# Fitting an antibody to a bacterial DUF6922 domain

How does an antibody grip a surface where greasy and charged side chains lie side by side? That is the problem posed by this bacterial DUF6922 domain-containing protein. One loop strings together Trp10, Asp11, Val12, Pro13, Leu14 and Asp15, while a helix and the loop bearing Arg60 add more charge. A binder must cover the nonpolar groups without stranding the polar ones.

The target: MPPHIASYLWDVPLDKLNLVKASKFVIERVLEYGNTEDVVWLEKTYGKELIIKTLSESLRISAKTGNYFALRYKLDNSVLTCLRAPYIQKQHRF

The starting antibody Fv: VH: EVQLQQSGAEIVRSGASVKLSCAASGFTITDAALHWVKQRPEQGLEWIGWINSGIDFIAYAPKFQGKATMTADTSSNTAYLQLSRLTSEDTAVYFCNGKFMSGGGERLDYWGQGTTLTVSS VL: DVLMTQTPLSLPVSLGDQASISCRSSQSLLDKNRGNYLEWYLQKPGQSPKLLIYKVSNRYSGVPDRFSGSGSGTDFTLKISRVEAEDLGVYYCFQFIHDPSTFGGGTKLEIK

Computed backbone of the complex, before any changes:
Amino acid sequence: MPPHIASYLWDVPLDKLNLVKASKFVIERVLEYGNTEDVVWLEKTYGKELIIKTLSESLRISAKTGNYFALRYKLDNSVLTCLRAPYIQKQHRF
Amino acid sequence: EVQLQQSGAEIVRSGASVKLSCAASGFTITDAALHWVKQRPEQGLEWIGWINSGIDFIAYAPKFQGKATMTADTSSNTAYLQLSRLTSEDTAVYFCNGKFMSGGGERLDYWGQGTTLTVSS
Amino acid sequence: DVLMTQTPLSLPVSLGDQASISCRSSQSLLDKNRGNYLEWYLQKPGQSPKLLIYKVSNRYSGVPDRFSGSGSGTDFTLKISRVEAEDLGVYYCFQFIHDPSTFGGGTKLEIK
């Protein structure tokens, strides 16, 4: 696993990570925060089919990320949940 | 709106057990790490453990193994902390803390309001 | 267990002062996968703790920029450039790099 992606996995146990059970978490974080080399690693680790499935179904990936990977994988935007479900976030947490 | 709503205050006899709840709204608990934290009166924070039910993972601080049991019920979107063989040292406020990624890719960190447990002799 | 030692235990200040809180861990918080990783929380009187800083120096959403975190390895610092009344309470550092996760003992920021 690329080291800088690990810093975005605050909710999984890295030292005992089961990549199969955690695939949704790992895929979402690499798509959202990863660089090009991380995406190559992700494709080798999980295969494009699982990545596309996760991308299509995720409610946690940003619209920006969804647009980018729809172009990369030549997907119609209508198949991505993140491009059809606008999310409103509360900005003030302090 | 994201919220962690904890169960109300409890007064329980020494030696008994209690089950505290932490109901999530605005996110799905299988998408989060749920932490439990103890705070004795006028003392600091003490980490009990965490559960990520989306990946079937649970870890306890050694002090709480055998004392605490964390569970999650996906159908009610609620996390639970059970404390057994209660003593006066278990008198404390217990917090749940959810850590997850929102829609839009933002890291979120929310705390329940705390549940006061008083153990009577 | 990793011991997280905070100094000072109590920090009396006047409003508008700069405040500096230290957290020292008994083992390095430099993780091969995450880099240096430490969180800071504030618990205001009568409230739940709230996240201020994650990954040493990143401000959580809504946290004013007068809060800054720094450090590496075993030595970490939280600074408040101009203390306001809303900043009063107990500050805790937290690590989850080593099992079990541990909090520091707390630093109470209070009016002089």

Numbering runs sequentially along each chain. All structures and binding outcomes here are computational estimates, and none has been measured. Each round alters the parent, the best design so far.

## Round 1

We put lysine in place of light-chain Gly35, which has no steady contact, and phenylalanine in place of light-chain Tyr37, which grazes target Ser7 and Trp10. What is the consequence for binding?

Reduced binding is predicted, so the parent stays. The variant has no reliable pose, leaving the cause open.

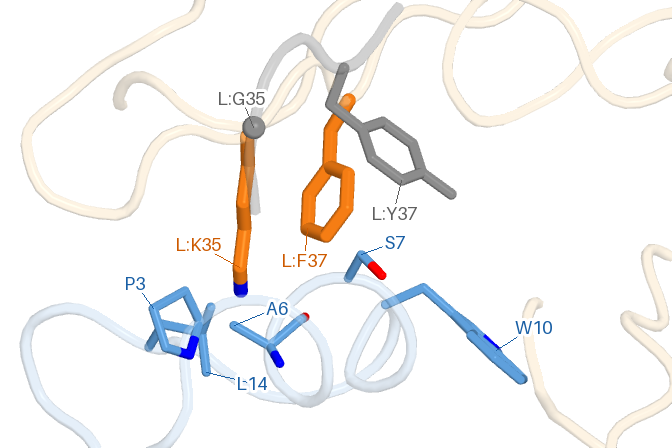
Light-chain Lys35 and Phe37, overlaid on the parent's pose near target Ser7, Trp10 and Leu14, with old side chains gray, new ones orange and target residues blue. Dashes in these pictures mark polar contacts in a single prediction; only those that persist from model to model count as bonds in the text.

## Round 2

Take histidine in place of heavy-chain Ser102, which brushes target Arg60 and Gln89, and phenylalanine in place of light-chain His98, which lacks steady contact. Does the association become less stable?

Yes, it is computed to be less stable. Neither old residue touches much, so the contacts offer no explanation.

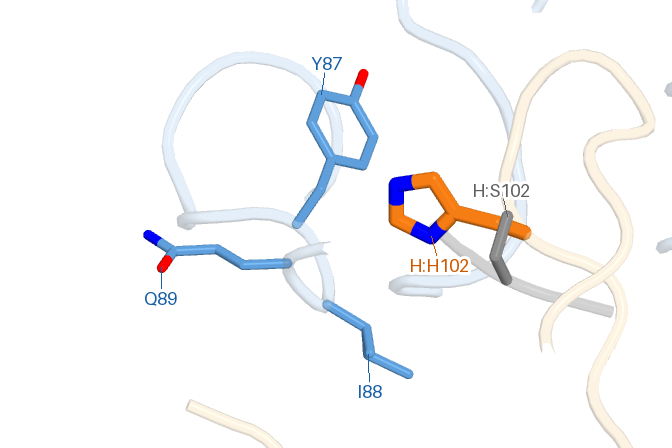
Histidine in place of heavy-chain Ser102, near target Tyr87, Ile88 and Gln89.

## Round 3

The heavy chain receives isoleucine in place of Phe100, which grazes target Trp10 and Asp11, and glutamate in place of Ser102, beside target Arg60. Does binding get worse or better?

Worse, the prediction says. Glutamate might seem a natural partner for arginine, but no trustworthy pose emerges to support that pairing.

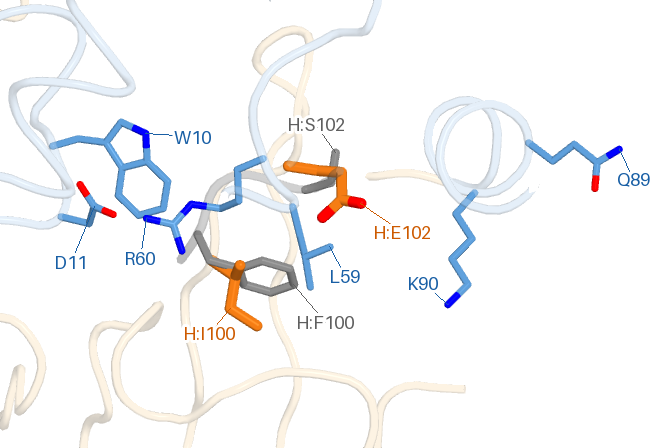
Heavy-chain Ile100 and Glu102, with target Trp10, Asp11, Arg60 and Gln89.

## Round 4

What follows from leucine in place of heavy-chain Trp50, which packs against target Asp11, Val12 and Pro13, plus proline in place of the lightly touching heavy-chain Ser102?

Predicted binding falls, and the pose is uncertain. Leucine probably covers less of the target loop than tryptophan does, though proline could also distort CDR-H3.

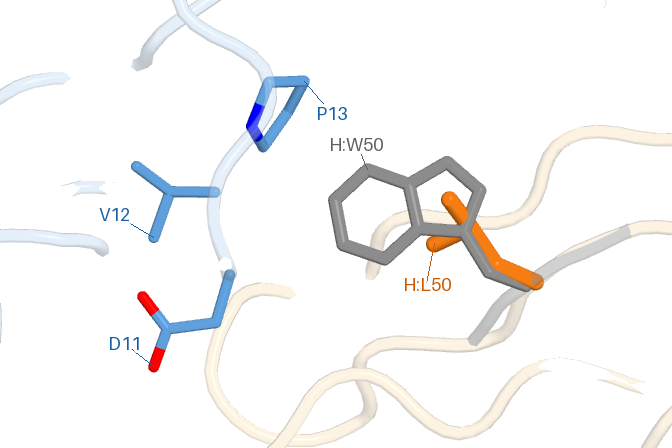
Leucine in place of heavy-chain Trp50, overlaid on the parent's pose at target Asp11, Val12 and Pro13.

## Round 5

Consider asparagine in place of that same heavy-chain Trp50, and glutamate in place of heavy-chain Asp56, which forms a salt bridge with target Lys21. Is the complex destabilised?

Yes, in the model, with no dependable pose. Glutamate keeps the charge, so suspicion falls on losing the broad ring, although neither change is tested alone.

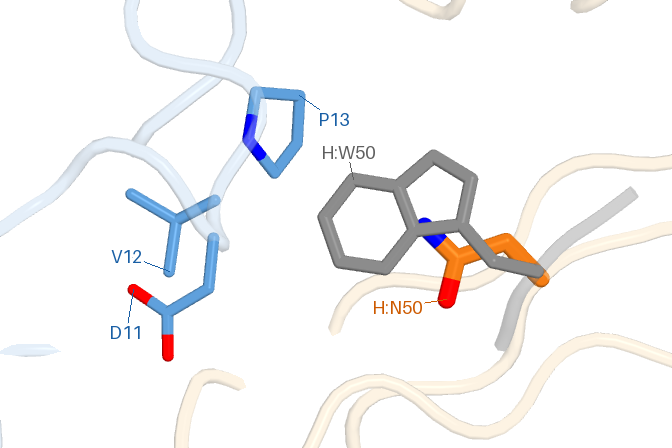
Asparagine in place of heavy-chain Trp50, with target Asp11, Val12 and Pro13.

## Round 6

Heavy-chain Asn52 hydrogen-bonds to the backbone of target Asp11, heavy-chain Arg107 rests on target Trp10, and light-chain Asn33 skims the target around Ala6. With arginine, methionine and tyrosine in their respective places, is binding worse or better?

Worse is the expectation, and the pose is unresolved. A long arginine may be unable to reproduce asparagine's short-range hydrogen bond.

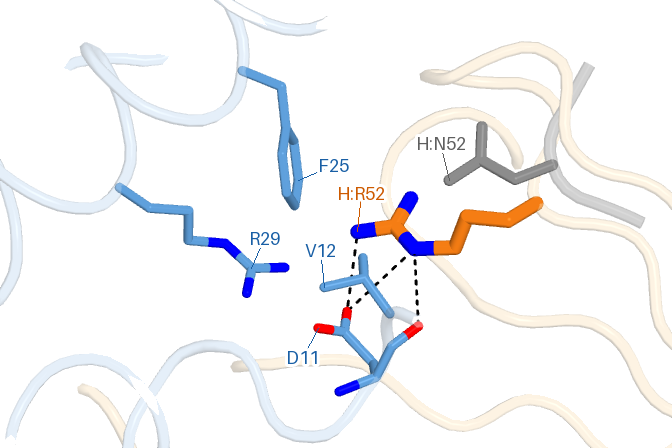
Arginine in place of heavy-chain Asn52, with target Asp11, Phe25 and Arg29.

## Round 7

The heavy chain takes leucine in place of Phe57, which packs on target Pro13, with isoleucine and tryptophan in place of the marginal contacts Phe100 and Ser102. How does binding respond?

It is predicted to weaken, without a credible pose. Aromatic faces stack well on proline, so leucine may sacrifice a useful contact.

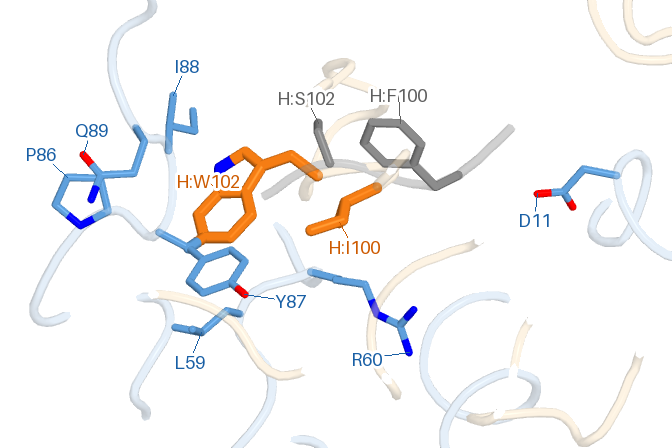
Heavy-chain Ile100 and Trp102, with target Asp11, Arg60 and Tyr87.

## Round 8

Heavy-chain Gly105 hydrogen-bonds through its backbone to target Tyr33. We put methionine in its place, valine in place of heavy-chain Arg107, on target Trp10, and tyrosine in place of the peripheral light-chain Asn33. Does the association loosen?

Yes, by computation, and no pose is convincing. Glycine may permit a backbone shape that methionine resists, but the changes cannot be separated.

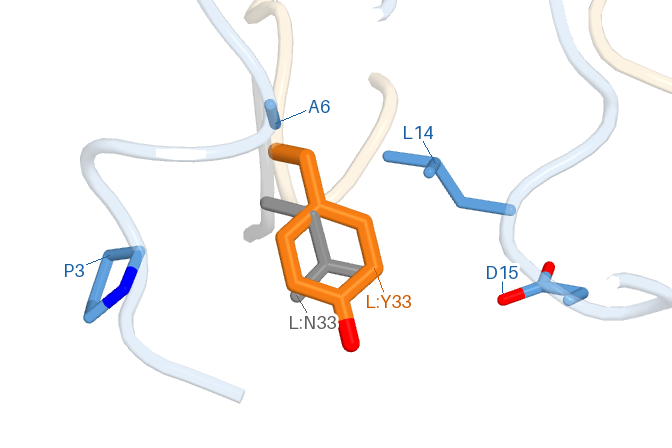
Tyrosine in place of light-chain Asn33, with target Pro3, Ala6 and Leu14.

## Round 9

Try tyrosine in place of heavy-chain Phe57, on target Pro13, histidine in place of heavy-chain Ser102, grazing target Arg60, and phenylalanine in place of light-chain Tyr37, grazing target Ser7 and Trp10. Worse or better?

Better, the model says, and all three changes enter the parent. Heavy-chain Tyr57 keeps target Pro13 and reaches Lys16, perhaps because its hydroxyl extends the ring toward a polar neighbour. Heavy-chain His102 touches only lightly. Light-chain Phe37 packs on target Ser7, and light-chain Arg34 gains a salt bridge with target Asp15. The credit cannot be divided.

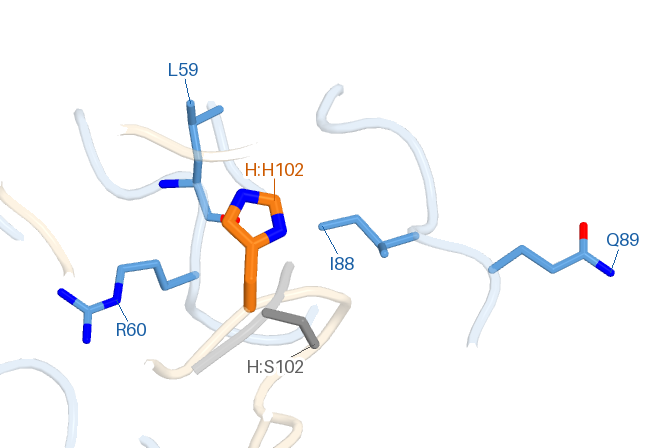
Histidine in place of heavy-chain Ser102, with target Leu59, Arg60 and Ile88.

## Round 10

The heavy chain gets asparagine in place of Gly54, which brushes target Lys21, and isoleucine in place of Phe100, at the edge of target Trp10 and Asp11. What happens to binding?

A large loss is predicted, with no reliable pose. Both residues barely meet the target, so their job may be shaping the antibody's loops.

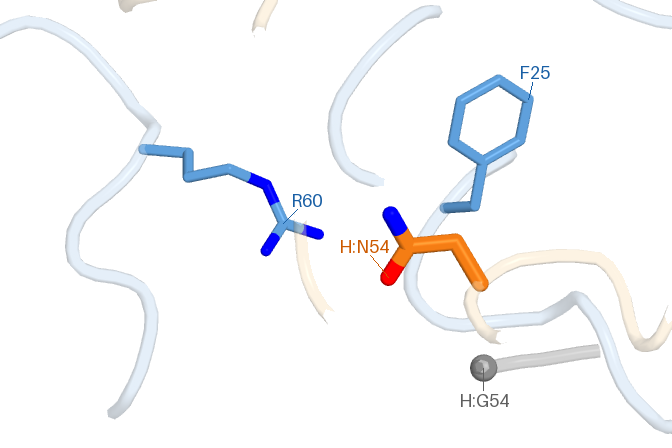
Asparagine in place of heavy-chain Gly54, with target Phe25 and Arg60.

## Round 11

Three heavy-chain changes come together: phenylalanine in place of Tyr57, on target Pro13 and Lys16; leucine in place of the lightly touching Phe100; and glutamate in place of Gly104, which skims target Glu32 and Arg60. Is the association less stable?

Yes, far less in the model, and the pose is doubtful. Crowding or repulsion near target Glu32 could contribute, as could either other change.

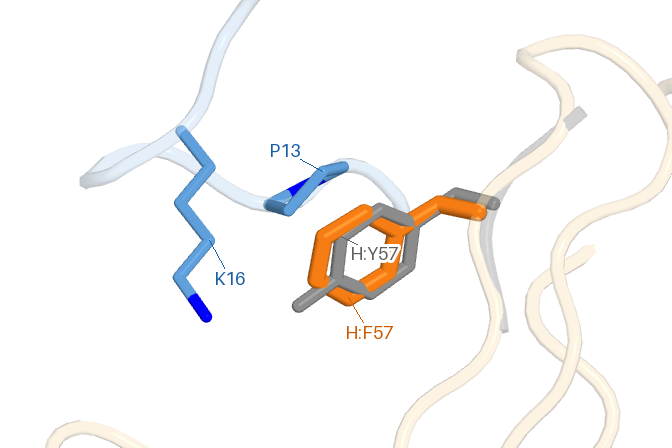
Phenylalanine in place of heavy-chain Tyr57, overlaid on the parent's pose at target Pro13 and Lys16.

## Round 12

Suppose we put serine in place of heavy-chain His102, grazing target Arg60, tyrosine in place of heavy-chain Arg107, on target Trp10, and asparagine in place of light-chain Gly35, without steady contact. Which way does binding move?

Sharply downward, by prediction, with no settled pose. Arginine can lay its positive charge against a tryptophan ring, an attraction tyrosine would forfeit.

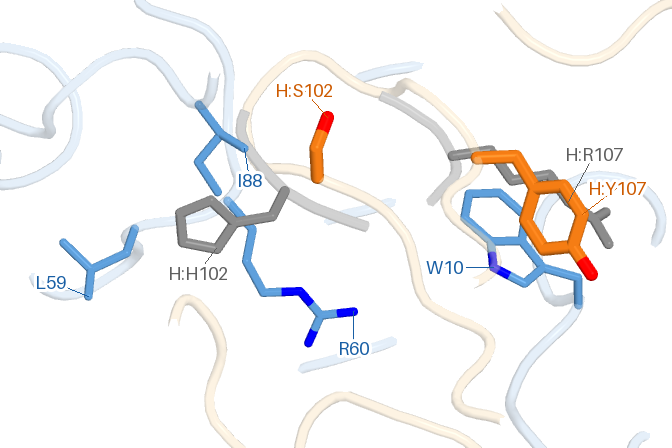
Heavy-chain Ser102 and Tyr107, overlaid on the parent's pose with target Trp10, Arg60 and Ile88.

## Round 13

What comes of glutamine in place of heavy-chain Tyr57, which covers target Pro13 and Lys16, and isoleucine in place of heavy-chain Phe100, which grazes target Trp10?

Computed binding is greatly reduced and the pose uncertain. Glutamine offers proline no aromatic face, but every variant lacking heavy-chain Phe100 has also lost, so either change could be responsible.

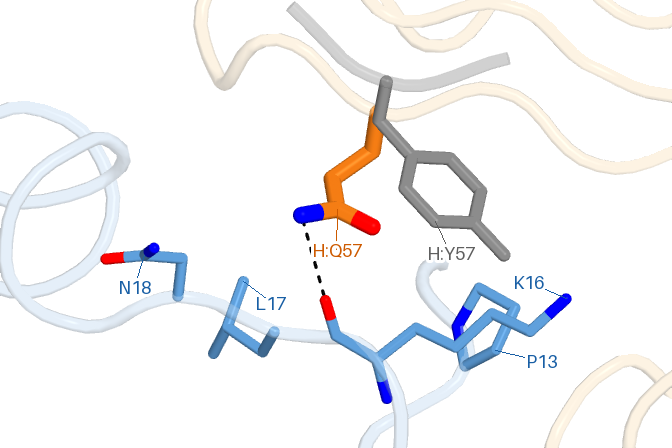
Glutamine in place of heavy-chain Tyr57, with target Pro13 and Lys16.

## Round 14

The heavy chain takes phenylalanine in place of Tyr57, on target Pro13 and Lys16, and leucine in place of Arg107, on target Trp10. Does this destabilise the complex?

Yes, severely, in the prediction, and no pose holds up. Losing the hydroxyl, the positive charge or both may explain it.

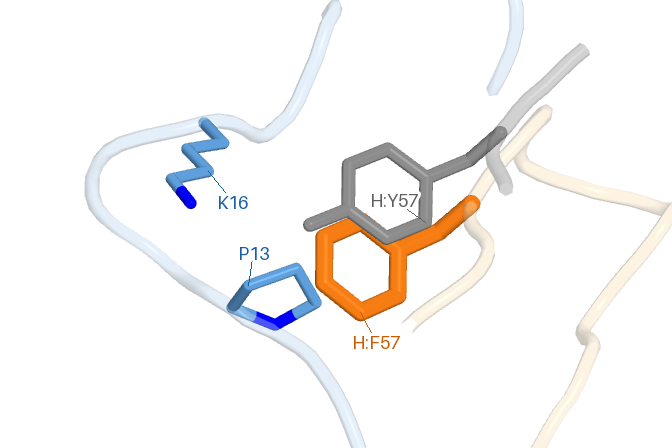
Phenylalanine in place of heavy-chain Tyr57, beside target Pro13 and Lys16.

## Round 15

The light chain takes lysine in place of Gly35, asparagine in place of Ile97 and phenylalanine in place of His98. Only Ile97 touches the target, faintly, at Asp15. Is binding worse or better?

Far better, as modelled, and this becomes the parent. Light-chain Lys35 packs on target Leu14 and forms a salt bridge with Asp15, while light-chain Arg34 loses its own. Light-chain Asn97 still only brushes that aspartate, and Phe98 has no steady contact.

Lysine's greasy stem and charged tip plausibly suit a leucine beside an aspartate. Yet it appeared in the losing variant of round 1, so any benefit seems to depend on context.

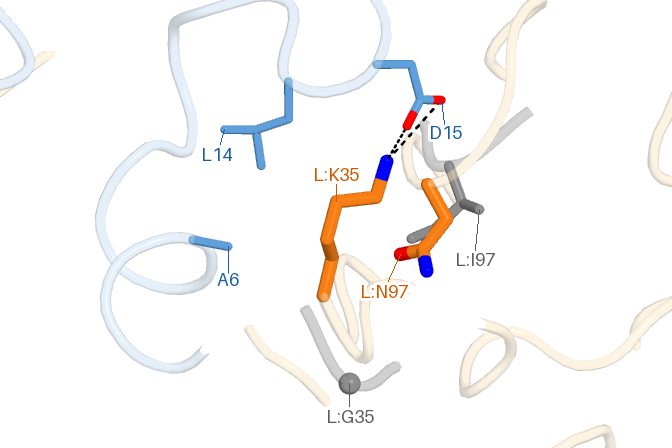
Light-chain Lys35 and Asn97, with target Ala6, Leu14 and Asp15.

## Round 16

Heavy-chain Asp31 forms salt bridges with target Lys24 and Arg60. Heavy-chain Met101 nestles among target Trp10, Arg29, Tyr33 and Arg60, and its neighbour Gly103 grazes Arg60. What do leucine, serine and aspartate in their respective places do to binding?

A steep fall is predicted, without a dependable pose. Leucine cannot pair with charges, and serine is probably too small to fill methionine's space.

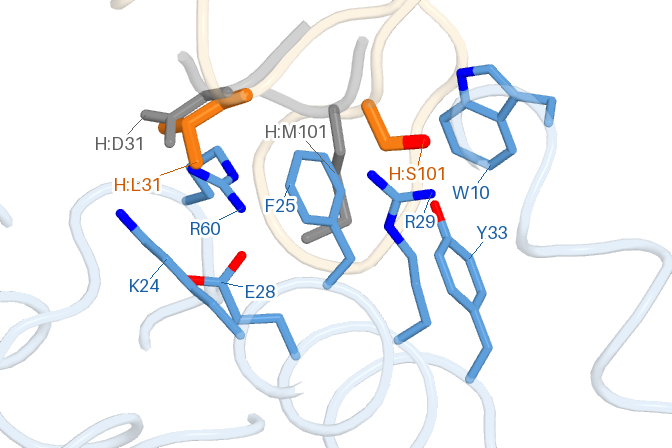
Heavy-chain Leu31 and Ser101, overlaid on the parent's pose with target Trp10, Lys24, Tyr33 and Arg60.

## Round 17

We put serine in place of heavy-chain Ala32, which brushes target Phe25, and aspartate in place of heavy-chain Tyr110, which lacks steady contact. Does the association become less stable?

No, it is computed to be more stable, and both changes are kept. Their contacts stay as they were and do not explain the gain.

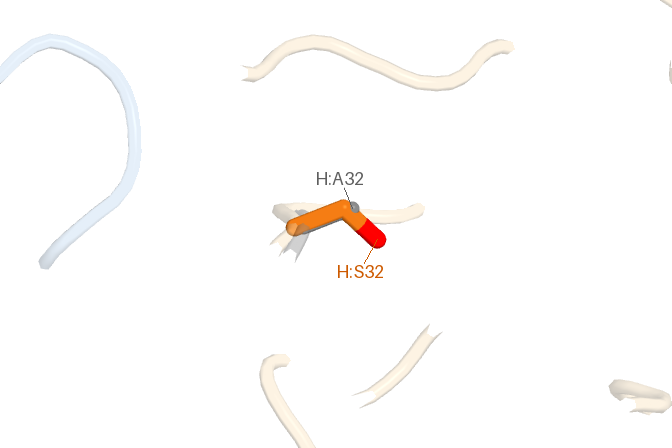
Serine in place of heavy-chain Ala32, with no target residue close enough to draw.

## Round 18

The heavy chain receives asparagine in place of Ser32, leucine in place of Gly54 and arginine in place of Gly103. The old residues graze target Phe25, Lys21 and Arg60, respectively. Worse or better?

Much worse, the model says, with no credible pose. Every side chain grows, so crowding or strained loops are plausible causes.

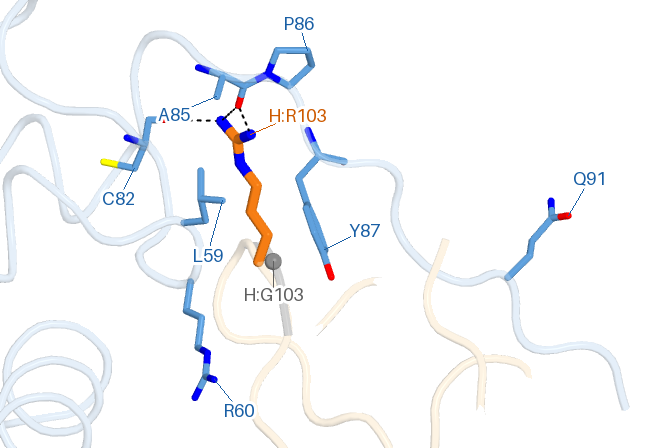
Arginine in place of heavy-chain Gly103, with target Leu59, Arg60 and Tyr87.

## What does this target want?

The best design comes from round 17, with a confidently modelled interface and far better predicted binding than the start. It carries heavy-chain Ser32, Tyr57, His102 and Asp110, and light-chain Lys35, Phe37, Asn97 and Phe98.

Its sequence: VH: EVQLQQSGAEIVRSGASVKLSCAASGFTITDSALHWVKQRPEQGLEWIGWINSGIDYIAYAPKFQGKATMTADTSSNTAYLQLSRLTSEDTAVYFCNGKFMHGGGERLDDWGQGTTLTVSS VL: DVLMTQTPLSLPVSLGDQASISCRSSQSLLDKNRKNFLEWYLQKPGQSPKLLIYKVSNRYSGVPDRFSGSGSGTDFTLKISRVEAEDLGVYYCFQFNFDPSTFGGGTKLEIK

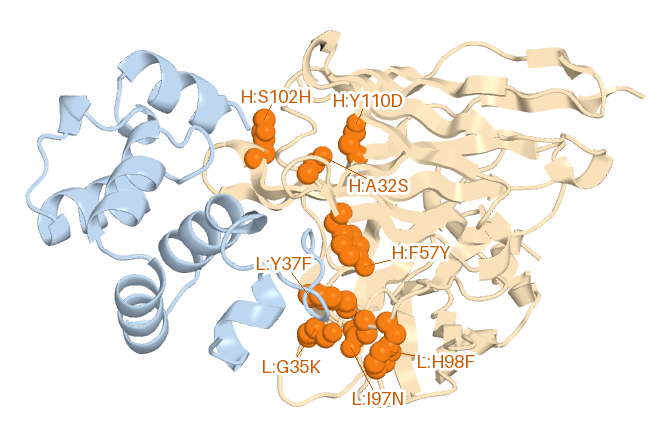
The final complex, with the target pale blue, the binder pale orange and side chains that differ from the start as orange spheres.

The predictions favor aromatic cover for the target's Trp10 to Lys16 loop: heavy-chain Trp50 and Tyr57 around Pro13, and light-chain Phe37 and Phe96 on Trp10, joined there by heavy-chain Arg107. Nonpolar heavy-chain Ile55 spans target Pro13 and Phe25, while flexible heavy-chain Met101 fills the space by target Trp10 and Tyr33.

They also favor matched polar partners: acidic heavy-chain Asp31 for target Lys24 and Arg60, basic light-chain Lys35 for target Asp15, and short heavy-chain Asn52 for the backbone of target Asp11. Heavy-chain Gly104 and Gly105 bond backbone to backbone with target Arg60.

Since changes always came in groups, the cautions are inferences. The predictions argue against shrinking heavy-chain Trp50, Tyr57 or Met101, removing the charge of heavy-chain Asp31 or Arg107, replacing heavy-chain Phe100, or adding side chains at heavy-chain glycines 54 and 103 to 105.